Designing a nanobody against an Fe2OG dioxygenase domain

The target is an Fe2OG dioxygenase domain-containing protein from Alphaproteobacteria: MQHYGYVYDYRARQIRPDMYLGDLPGPFATLAERLVAERRFARLPDQVIVNDYLPGQGIAPHTDCIPCFGEIIASISLLSACEMEFLNTQSHNSRKSQLLEPRSLLTLSGPARFEWQHAIRPRRSDLVDGIRHQRSRRISLTFRTVIL

The starting binder is a nanobody: QVQLVETGGGLVQTGGSLRLSCKASGRTSNIAYLGWFRQAPGKERDFVAKITILLDSPTYADSVKGRFTISRDNASNMVYLLMNNLKPEDTAVYYCAALVVTETGIFETSPYIYWGQGTQVTVSS

Backbone model:
């Protein structure tokens, strides 16, 4: 995991001013500006998290820290496809899934940001519409706006 | 653990210059930034400057922009603060700081700040 803009404390679930790393590097700053220009964000994202997934790695169901980050989360998927699950926080029987394809953009806003959890099951493949997709190395770029 | 040792403090006249040095030692591989904070008598510790290790990118407090320059030497794990055009309000104990980010699980990290012992900078009128 690599942090840009701000470090996030996953154990304490907080951000403090002393976790600031400076401006986003050029390629990420350009993507952040495009996200605003395309009306995906109202405020410029000032943090990027880069995650490097191997087959069998996943993330437990969670909602990104509500007091830490703004109302929009965007994630770009690179290299390999991976299935993401969405679980409603008020109705645990409400589940949805989506295959995140390489070069795709996922935007979490409104209910998806605040009322659903997202997860990646720790699997080596995904069965989607009767087709088995083998996982390989996946890179994710997650854009967020920090609230101090 | 990371240990930080500051040198280069002292007494200087208004308009003068000093260069602070800090050596980082120990488990230095997970340092995200090295930087400087300062604490004047009766005040809280305030940010001065930091430089990221990965991008070698400096950031400054507004009160020191254009007067102070942070730099580092990767080979020696040294960070420097060149302070020019010093003012009486720059009088403080200056602390070297390291933000260390460690992995605590798959896709989880925990940051921690290590501090030096501090070096006194006194700017006389």

Residues are numbered sequentially along each chain, without an antibody numbering scheme. The site lies mostly near the target's N-terminus. The binder's CDR3 covers target Val7 to Arg11 and reaches a patch spanning Asn51 to Ile59, while CDR1 and CDR2 meet target Tyr4 and Asp18 to Leu21.

Every structure and outcome here is a computational prediction, not an experimental measurement. Each trial mutates the binder and is compared with the reference, the best design so far.

Trial 1. Leu54 in CDR2 rests against target Gln2 and Tyr4. What does Leu54Asp do?

Result: It is predicted to boost binding and becomes the reference. Asp54 only grazes target Tyr4, so new contacts do not explain the gain. This position may simply suit a polar side chain.

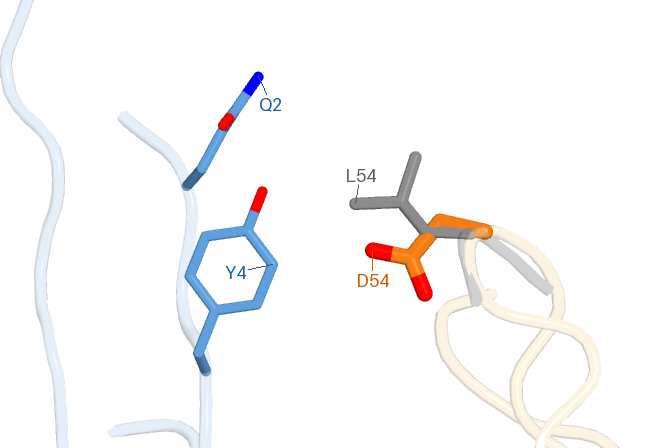
Leu54Asp beside target Gln2 and Tyr4, with the old side chain gray, the new one orange and target residues blue. Here and below, any dashes link polar atoms that lie close in one sampled model; the text follows the consensus of the predictions, so the two can differ.

Trial 2. Thr59 in CDR2 brushes target Tyr20 and Gly22, and Glu103 in CDR3 has no lasting contact. How does Thr59Val/Glu103Gln fare?

Result: The pair is predicted to be advantageous and is carried forward. Val59 packs against target Tyr20, while Gln103 just reaches target Met1. Binder Thr109 also gains a hydrogen bond to the target's Tyr8 backbone. Trading a hydroxyl for a methyl plausibly suits the tyrosine, though either mutation could be responsible.

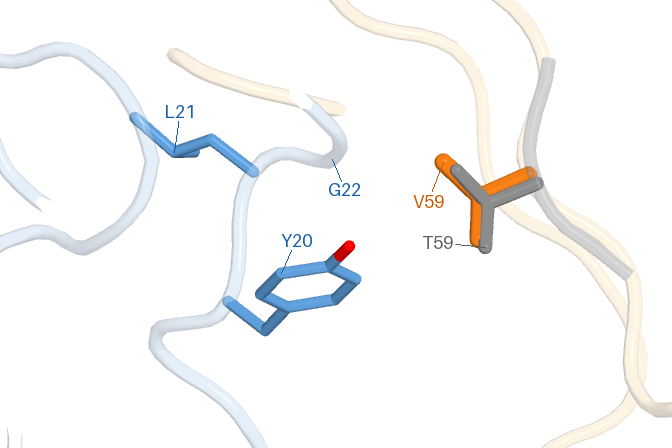
Thr59Val with target Tyr20, Leu21 and Gly22.

Trial 3. In CDR3, Thr109 hydrogen-bonds to target His3 and the backbones of Tyr8 and Tyr10, while Pro111 lies against target Val7, Asp9 and Met19. What follows from Thr109Asn/Pro111Val?

Result: A boost in binding is predicted, making this the reference. Asn109 keeps those bonds, adds others to the backbone of target Tyr10 and Arg11, and packs on Tyr10. Val111 retains proline's contacts and bonds through its backbone to target Asp9. Both changes make chemical sense: asparagine's amide can donate and accept hydrogen bonds, and valine has the backbone NH that proline lacks.

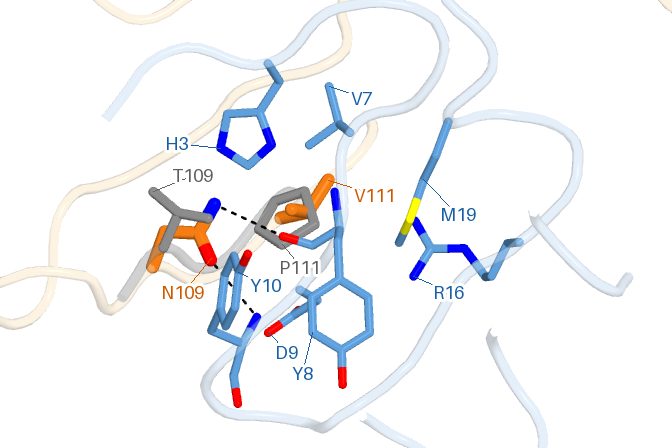
Thr109Asn/Pro111Val with target His3, Val7 to Tyr10, Arg16 and Met19.

Trial 4. Binder Thr52 in CDR2 touches target Leu21, and Asn109 bonds to target His3 and the loop around Tyr10. What about Thr52Ile/Asn109Thr?

Result: This is predicted to diminish binding, so the reference stays. Ile52 still touches target Leu21, but Thr109 keeps only the backbone-to-backbone bonds and the Tyr10 packing. Losing the amide's bonds is a likely cost, although Ile52 may contribute.

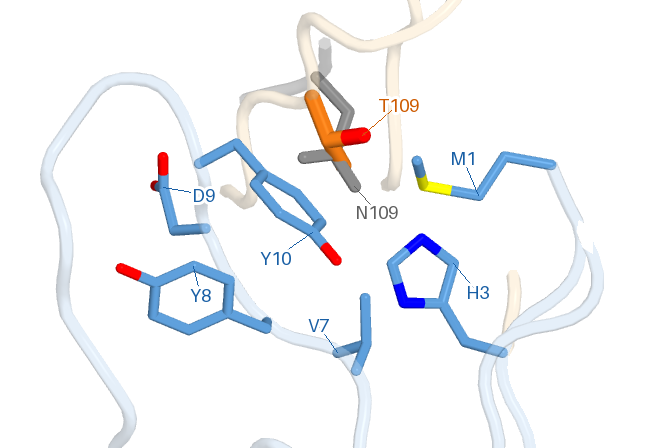
Asn109Thr with target Met1, His3 and Val7 to Tyr10.

Trial 5. Ile113 in CDR3 leans on target Asp18. Does Ile113Leu matter?

Result: It is predicted to be tolerated, with no clear change, and is not kept. Leu113 meets target Asp18 too, suggesting that either shape fits.

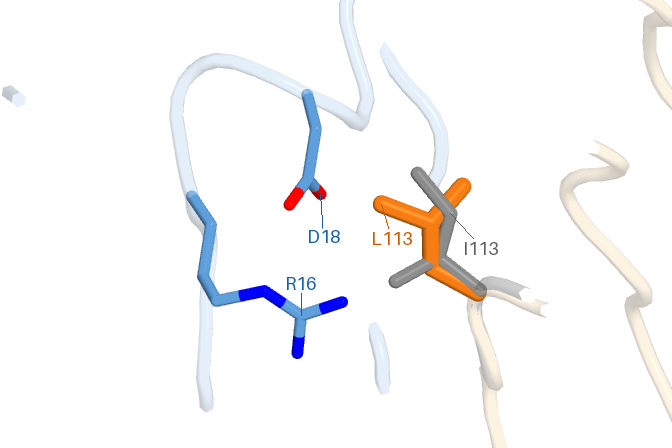
Ile113Leu near target Arg16 and Asp18.

Trial 6. Ser110 in CDR3 skims target Asp9 and Arg11, and Ile113 contacts target Asp18. What happens with Ser110Asp/Ile113Ser?

Result: The pair is predicted to be very damaging and is dropped. Ser113 hydrogen-bonds to target Arg16 and Asp18, and Asp110 grazes Arg11. However, binder Asn109 loses its backbone pairing with target Tyr10, and binder Glu108 leaves Arg11. The new bonds apparently cannot offset a disturbed loop.

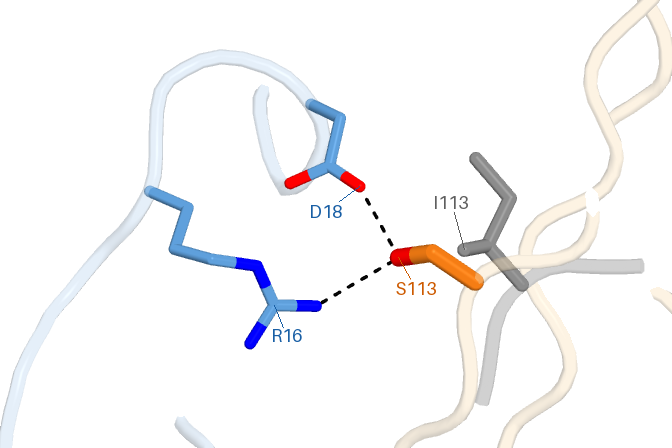
Ile113Ser near target Arg16 and Asp18.

Trial 7. Glu108 in CDR3 packs against target Tyr10 and Arg11, next to Asn109 and its hydrogen bonds. How does Glu108Tyr/Asn109Met compare?

Result: Predicted binding diminishes sharply, and the reference stands. Tyr108 keeps only target Tyr10. Met109 touches target Met1 and His3 and retains the backbone pairing with Tyr10, but cannot replace the amide's bonds. Removing an acid beside target Arg11 may also hurt.

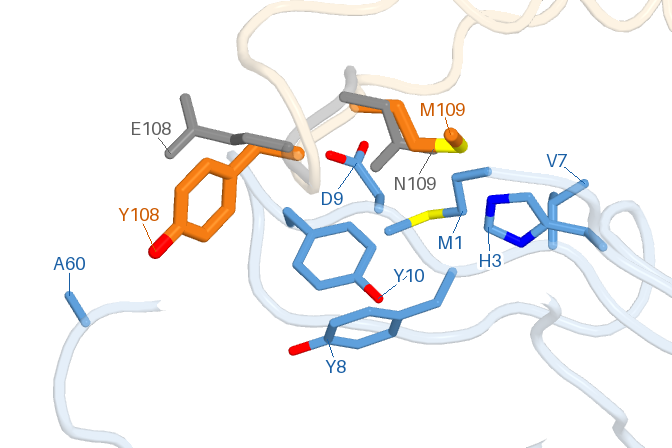
Glu108Tyr/Asn109Met with target Met1, His3, Val7 to Tyr10 and Ala60.

Trial 8. Phe107 in CDR3 nestles among target Met1, Asn51, Asp52, Tyr53, Gly58 and Ile59, while Asn109 holds the target loop around Tyr10. What does Phe107Gln/Asn109Leu bring?

Result: Severe damage to binding is predicted, and neither mutation is kept. The binder shifts, leaving Gln107 without a stable partner and Leu109 just brushing target Asp9. Losing both the aromatic ring and the bonding amide probably unseats CDR3.

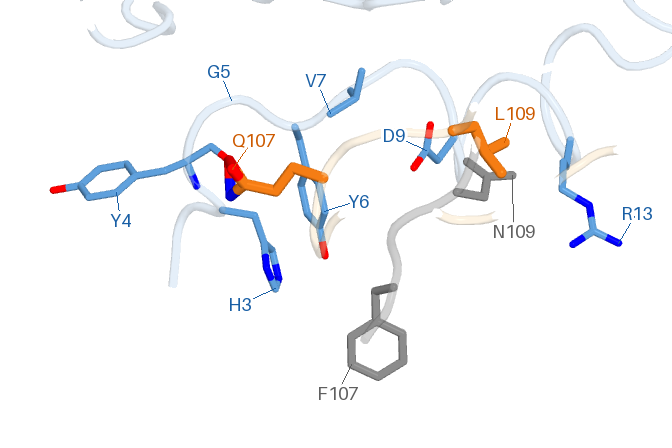
Phe107Gln/Asn109Leu near target His3 to Val7, Asp9 and Arg13, with the old binder laid onto the new pose.

Trial 9. Thr104 in CDR3 makes only glancing contact with target Arg11. What is the effect of Thr104Gln?

Result: It is predicted to diminish binding greatly and is discarded. Gln104 finds no steady contact, the binder moves, and its Glu108 loses target Tyr10 and Arg11. Threonine's faint contact cannot explain this, so it may instead help shape CDR3.

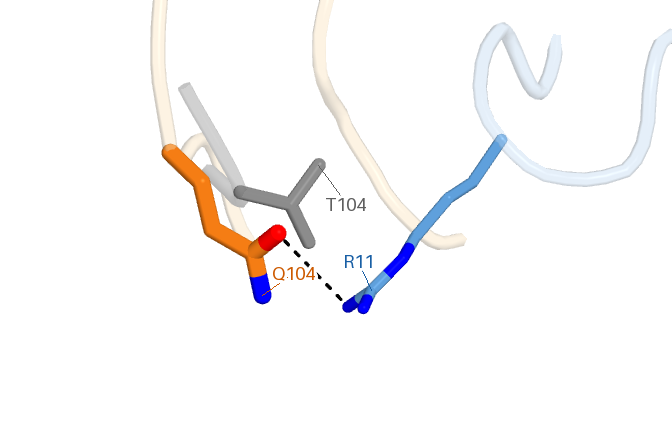
Thr104Gln with target Arg11.

Trial 10. Tyr33 in CDR1 packs on target Asp18 and hydrogen-bonds to its backbone, while Thr104 grazes target Arg11. How does Tyr33Lys/Thr104Leu do?

Result: The pair is predicted to be highly damaging and is set aside. No reliable binding arrangement emerges. Losing the tyrosine ring or the threonine that proved sensitive in trial 9 could be the cause.

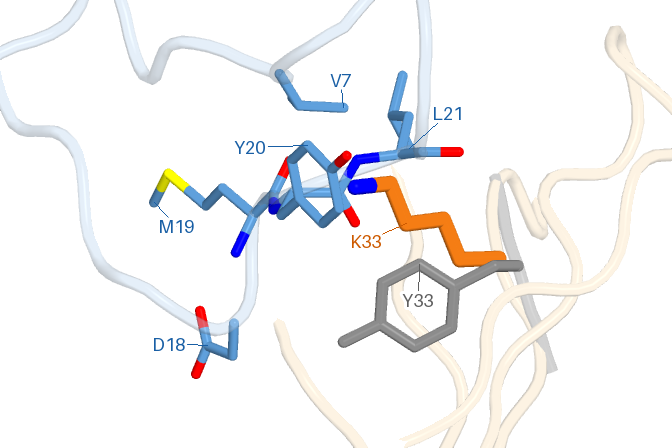
Tyr33Lys laid onto the reference pose, near target Val7 and Asp18 to Leu21.

Trial 11. Phe107 covers the target patch around Tyr53, and Ser110 lightly touches target Asp9 and Arg11. What comes of Phe107Trp/Ser110Asp?

Result: Binding is predicted to diminish, leaving the reference unchanged. Trp107 packs on target Asn51, Tyr53 and Ile59 and bonds to the Gly58 backbone, and Asp110 forms a salt bridge with target Arg11. Yet binder Glu108 loses its contacts and Asn109 its backbone pairing with target Tyr10. That pairing also vanished in trial 6, hinting that Asp110 distorts the loop.

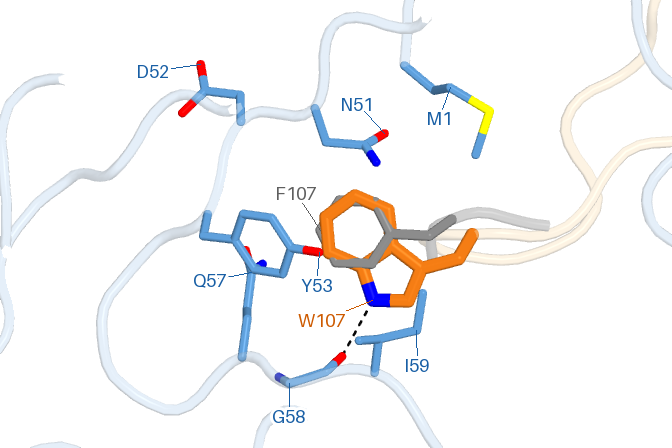
Phe107Trp with target Met1, Asn51 to Tyr53 and Gln57 to Ile59.

Trial 12. Again Phe107 starts on the target's Tyr53 patch, with Asn109 bonded to target His3 and the nearby loop. What about Phe107Ala/Asn109Ser?

Result: These smaller residues are predicted to be damaging and are not adopted. Ala107 touches only target Ile59. Ser109 still bonds to the backbone of target Tyr8, Tyr10 and Arg11 but loses His3, while binder Gln103 gains a bond to target Met1. The surviving bonds may explain why the loss is milder than in trial 8.

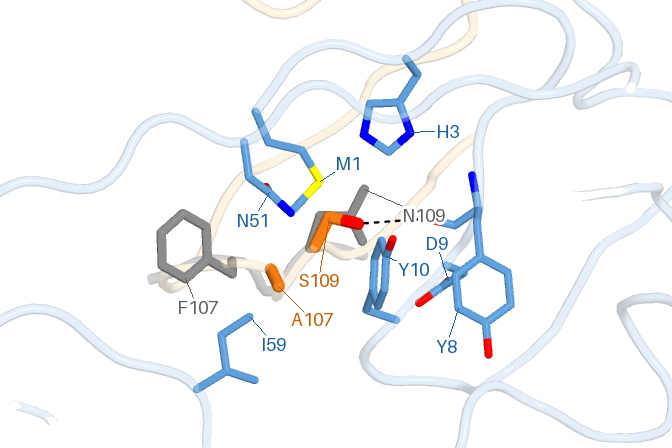
Phe107Ala/Asn109Ser with target Met1, His3, Tyr8 to Tyr10, Asn51 and Ile59.

Trial 13. Binder Val59 rests on target Tyr20, and Val111 contacts target Val7, Asp9 and Met19. What does Val59Thr/Val111Pro do?

Result: Restoring these starting residues is predicted to diminish binding steeply, so both valines stay. Thr59 merely skims target Tyr20 to Gly22. Pro111 packs as valine did but loses the backbone bond to target Asp9, and binder Asn109 loses its bond to target Tyr8. At least one valine appears important.

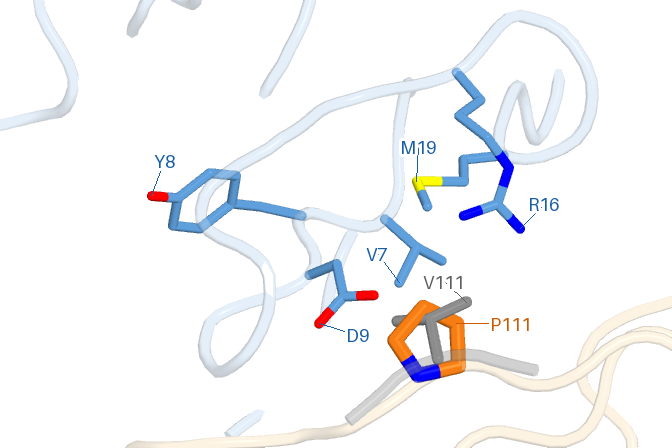
Val111Pro with target Val7 to Asp9, Arg16 and Met19.

Trial 14. Leu55 in CDR2 sits against target Tyr4, and Leu99 in CDR3 against target Val7. How does Leu55Tyr/Leu99Ser fare?

Result: Heavy damage to binding is predicted, and the reference remains. The binder cannot be placed with confidence. Tyrosine may crowd target Tyr4, or serine may leave Val7 poorly covered.

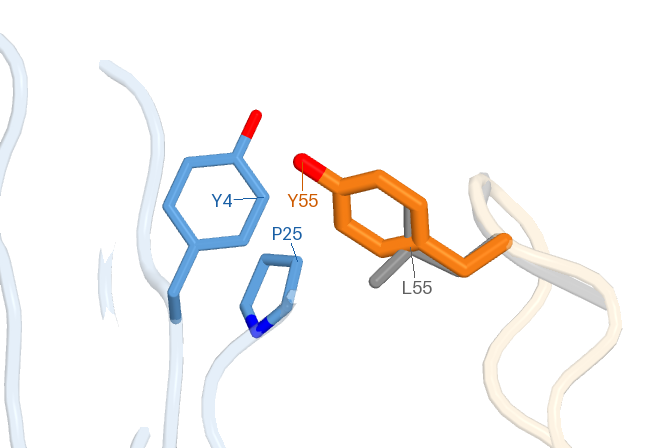
Leu55Tyr laid onto the reference pose, near target Tyr4 and Pro25.

Trial 15. Tyr33 bonds to the target's Asp18 backbone, and Asn109 to target His3 and the loop around Tyr10. What follows from Tyr33Phe/Asn109Thr?

Result: The pair is predicted to be very damaging and is not kept. No dependable complex emerges. Since Asn109Thr accompanied a smaller loss in trial 4, the missing tyrosine hydroxyl probably matters, though it is not tested alone.

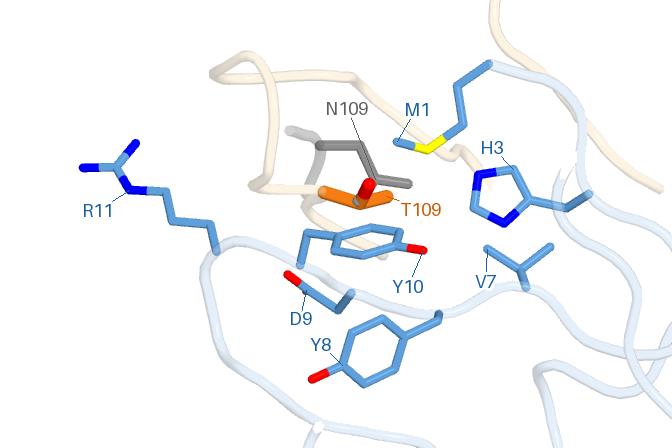
Asn109Thr laid onto the reference pose, near target Met1, His3 and Val7 to Arg11.

The best design comes from trial 3 and carries Leu54Asp/Thr59Val/Glu103Gln/Thr109Asn/Pro111Val. Its interface is confidently modelled, and it is predicted to bind far better than the start: QVQLVETGGGLVQTGGSLRLSCKASGRTSNIAYLGWFRQAPGKERDFVAKITIDLDSPVYADSVKGRFTISRDNASNMVYLLMNNLKPEDTAVYYCAALVVTQTGIFENSVYIYWGQGTQVTVSS

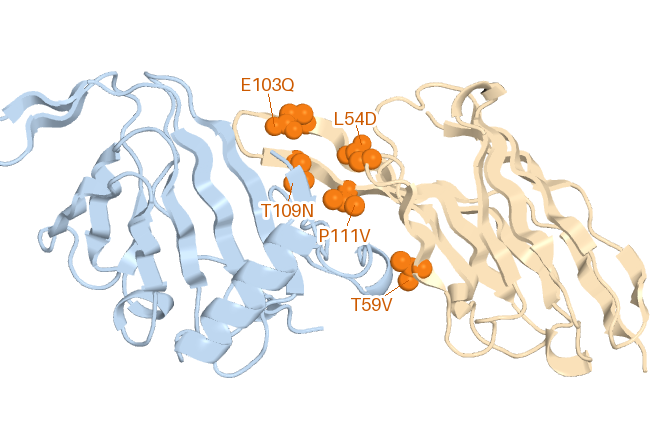
The final complex, with the target pale blue, the binder pale orange and side chains that differ from the start as orange spheres.

For this target, the predictions favor a CDR3 that hydrogen-bonds along target Tyr8 to Arg11. That means an amide at binder position 109 and a nonpolar residue with a free backbone NH at 111, supported by Glu108 and by Phe107 on the target's Tyr53 patch. Elsewhere they favor binder Tyr33 bonded to target Asp18, and aliphatic side chains at binder positions 55, 59 and 99, against target Tyr4, Tyr20 and Val7 respectively. Binder position 54 prefers aspartate to leucine, and 113 accepts isoleucine or leucine.

The predictions argue against replacing binder Thr104 or Tyr33, and against nonpolar residues at 109, aspartate at 110 or proline at 111, though most of these were tested only in pairs. A new hydrogen bond or salt bridge seems a poor trade when the backbone pairing with target Tyr10 is lost.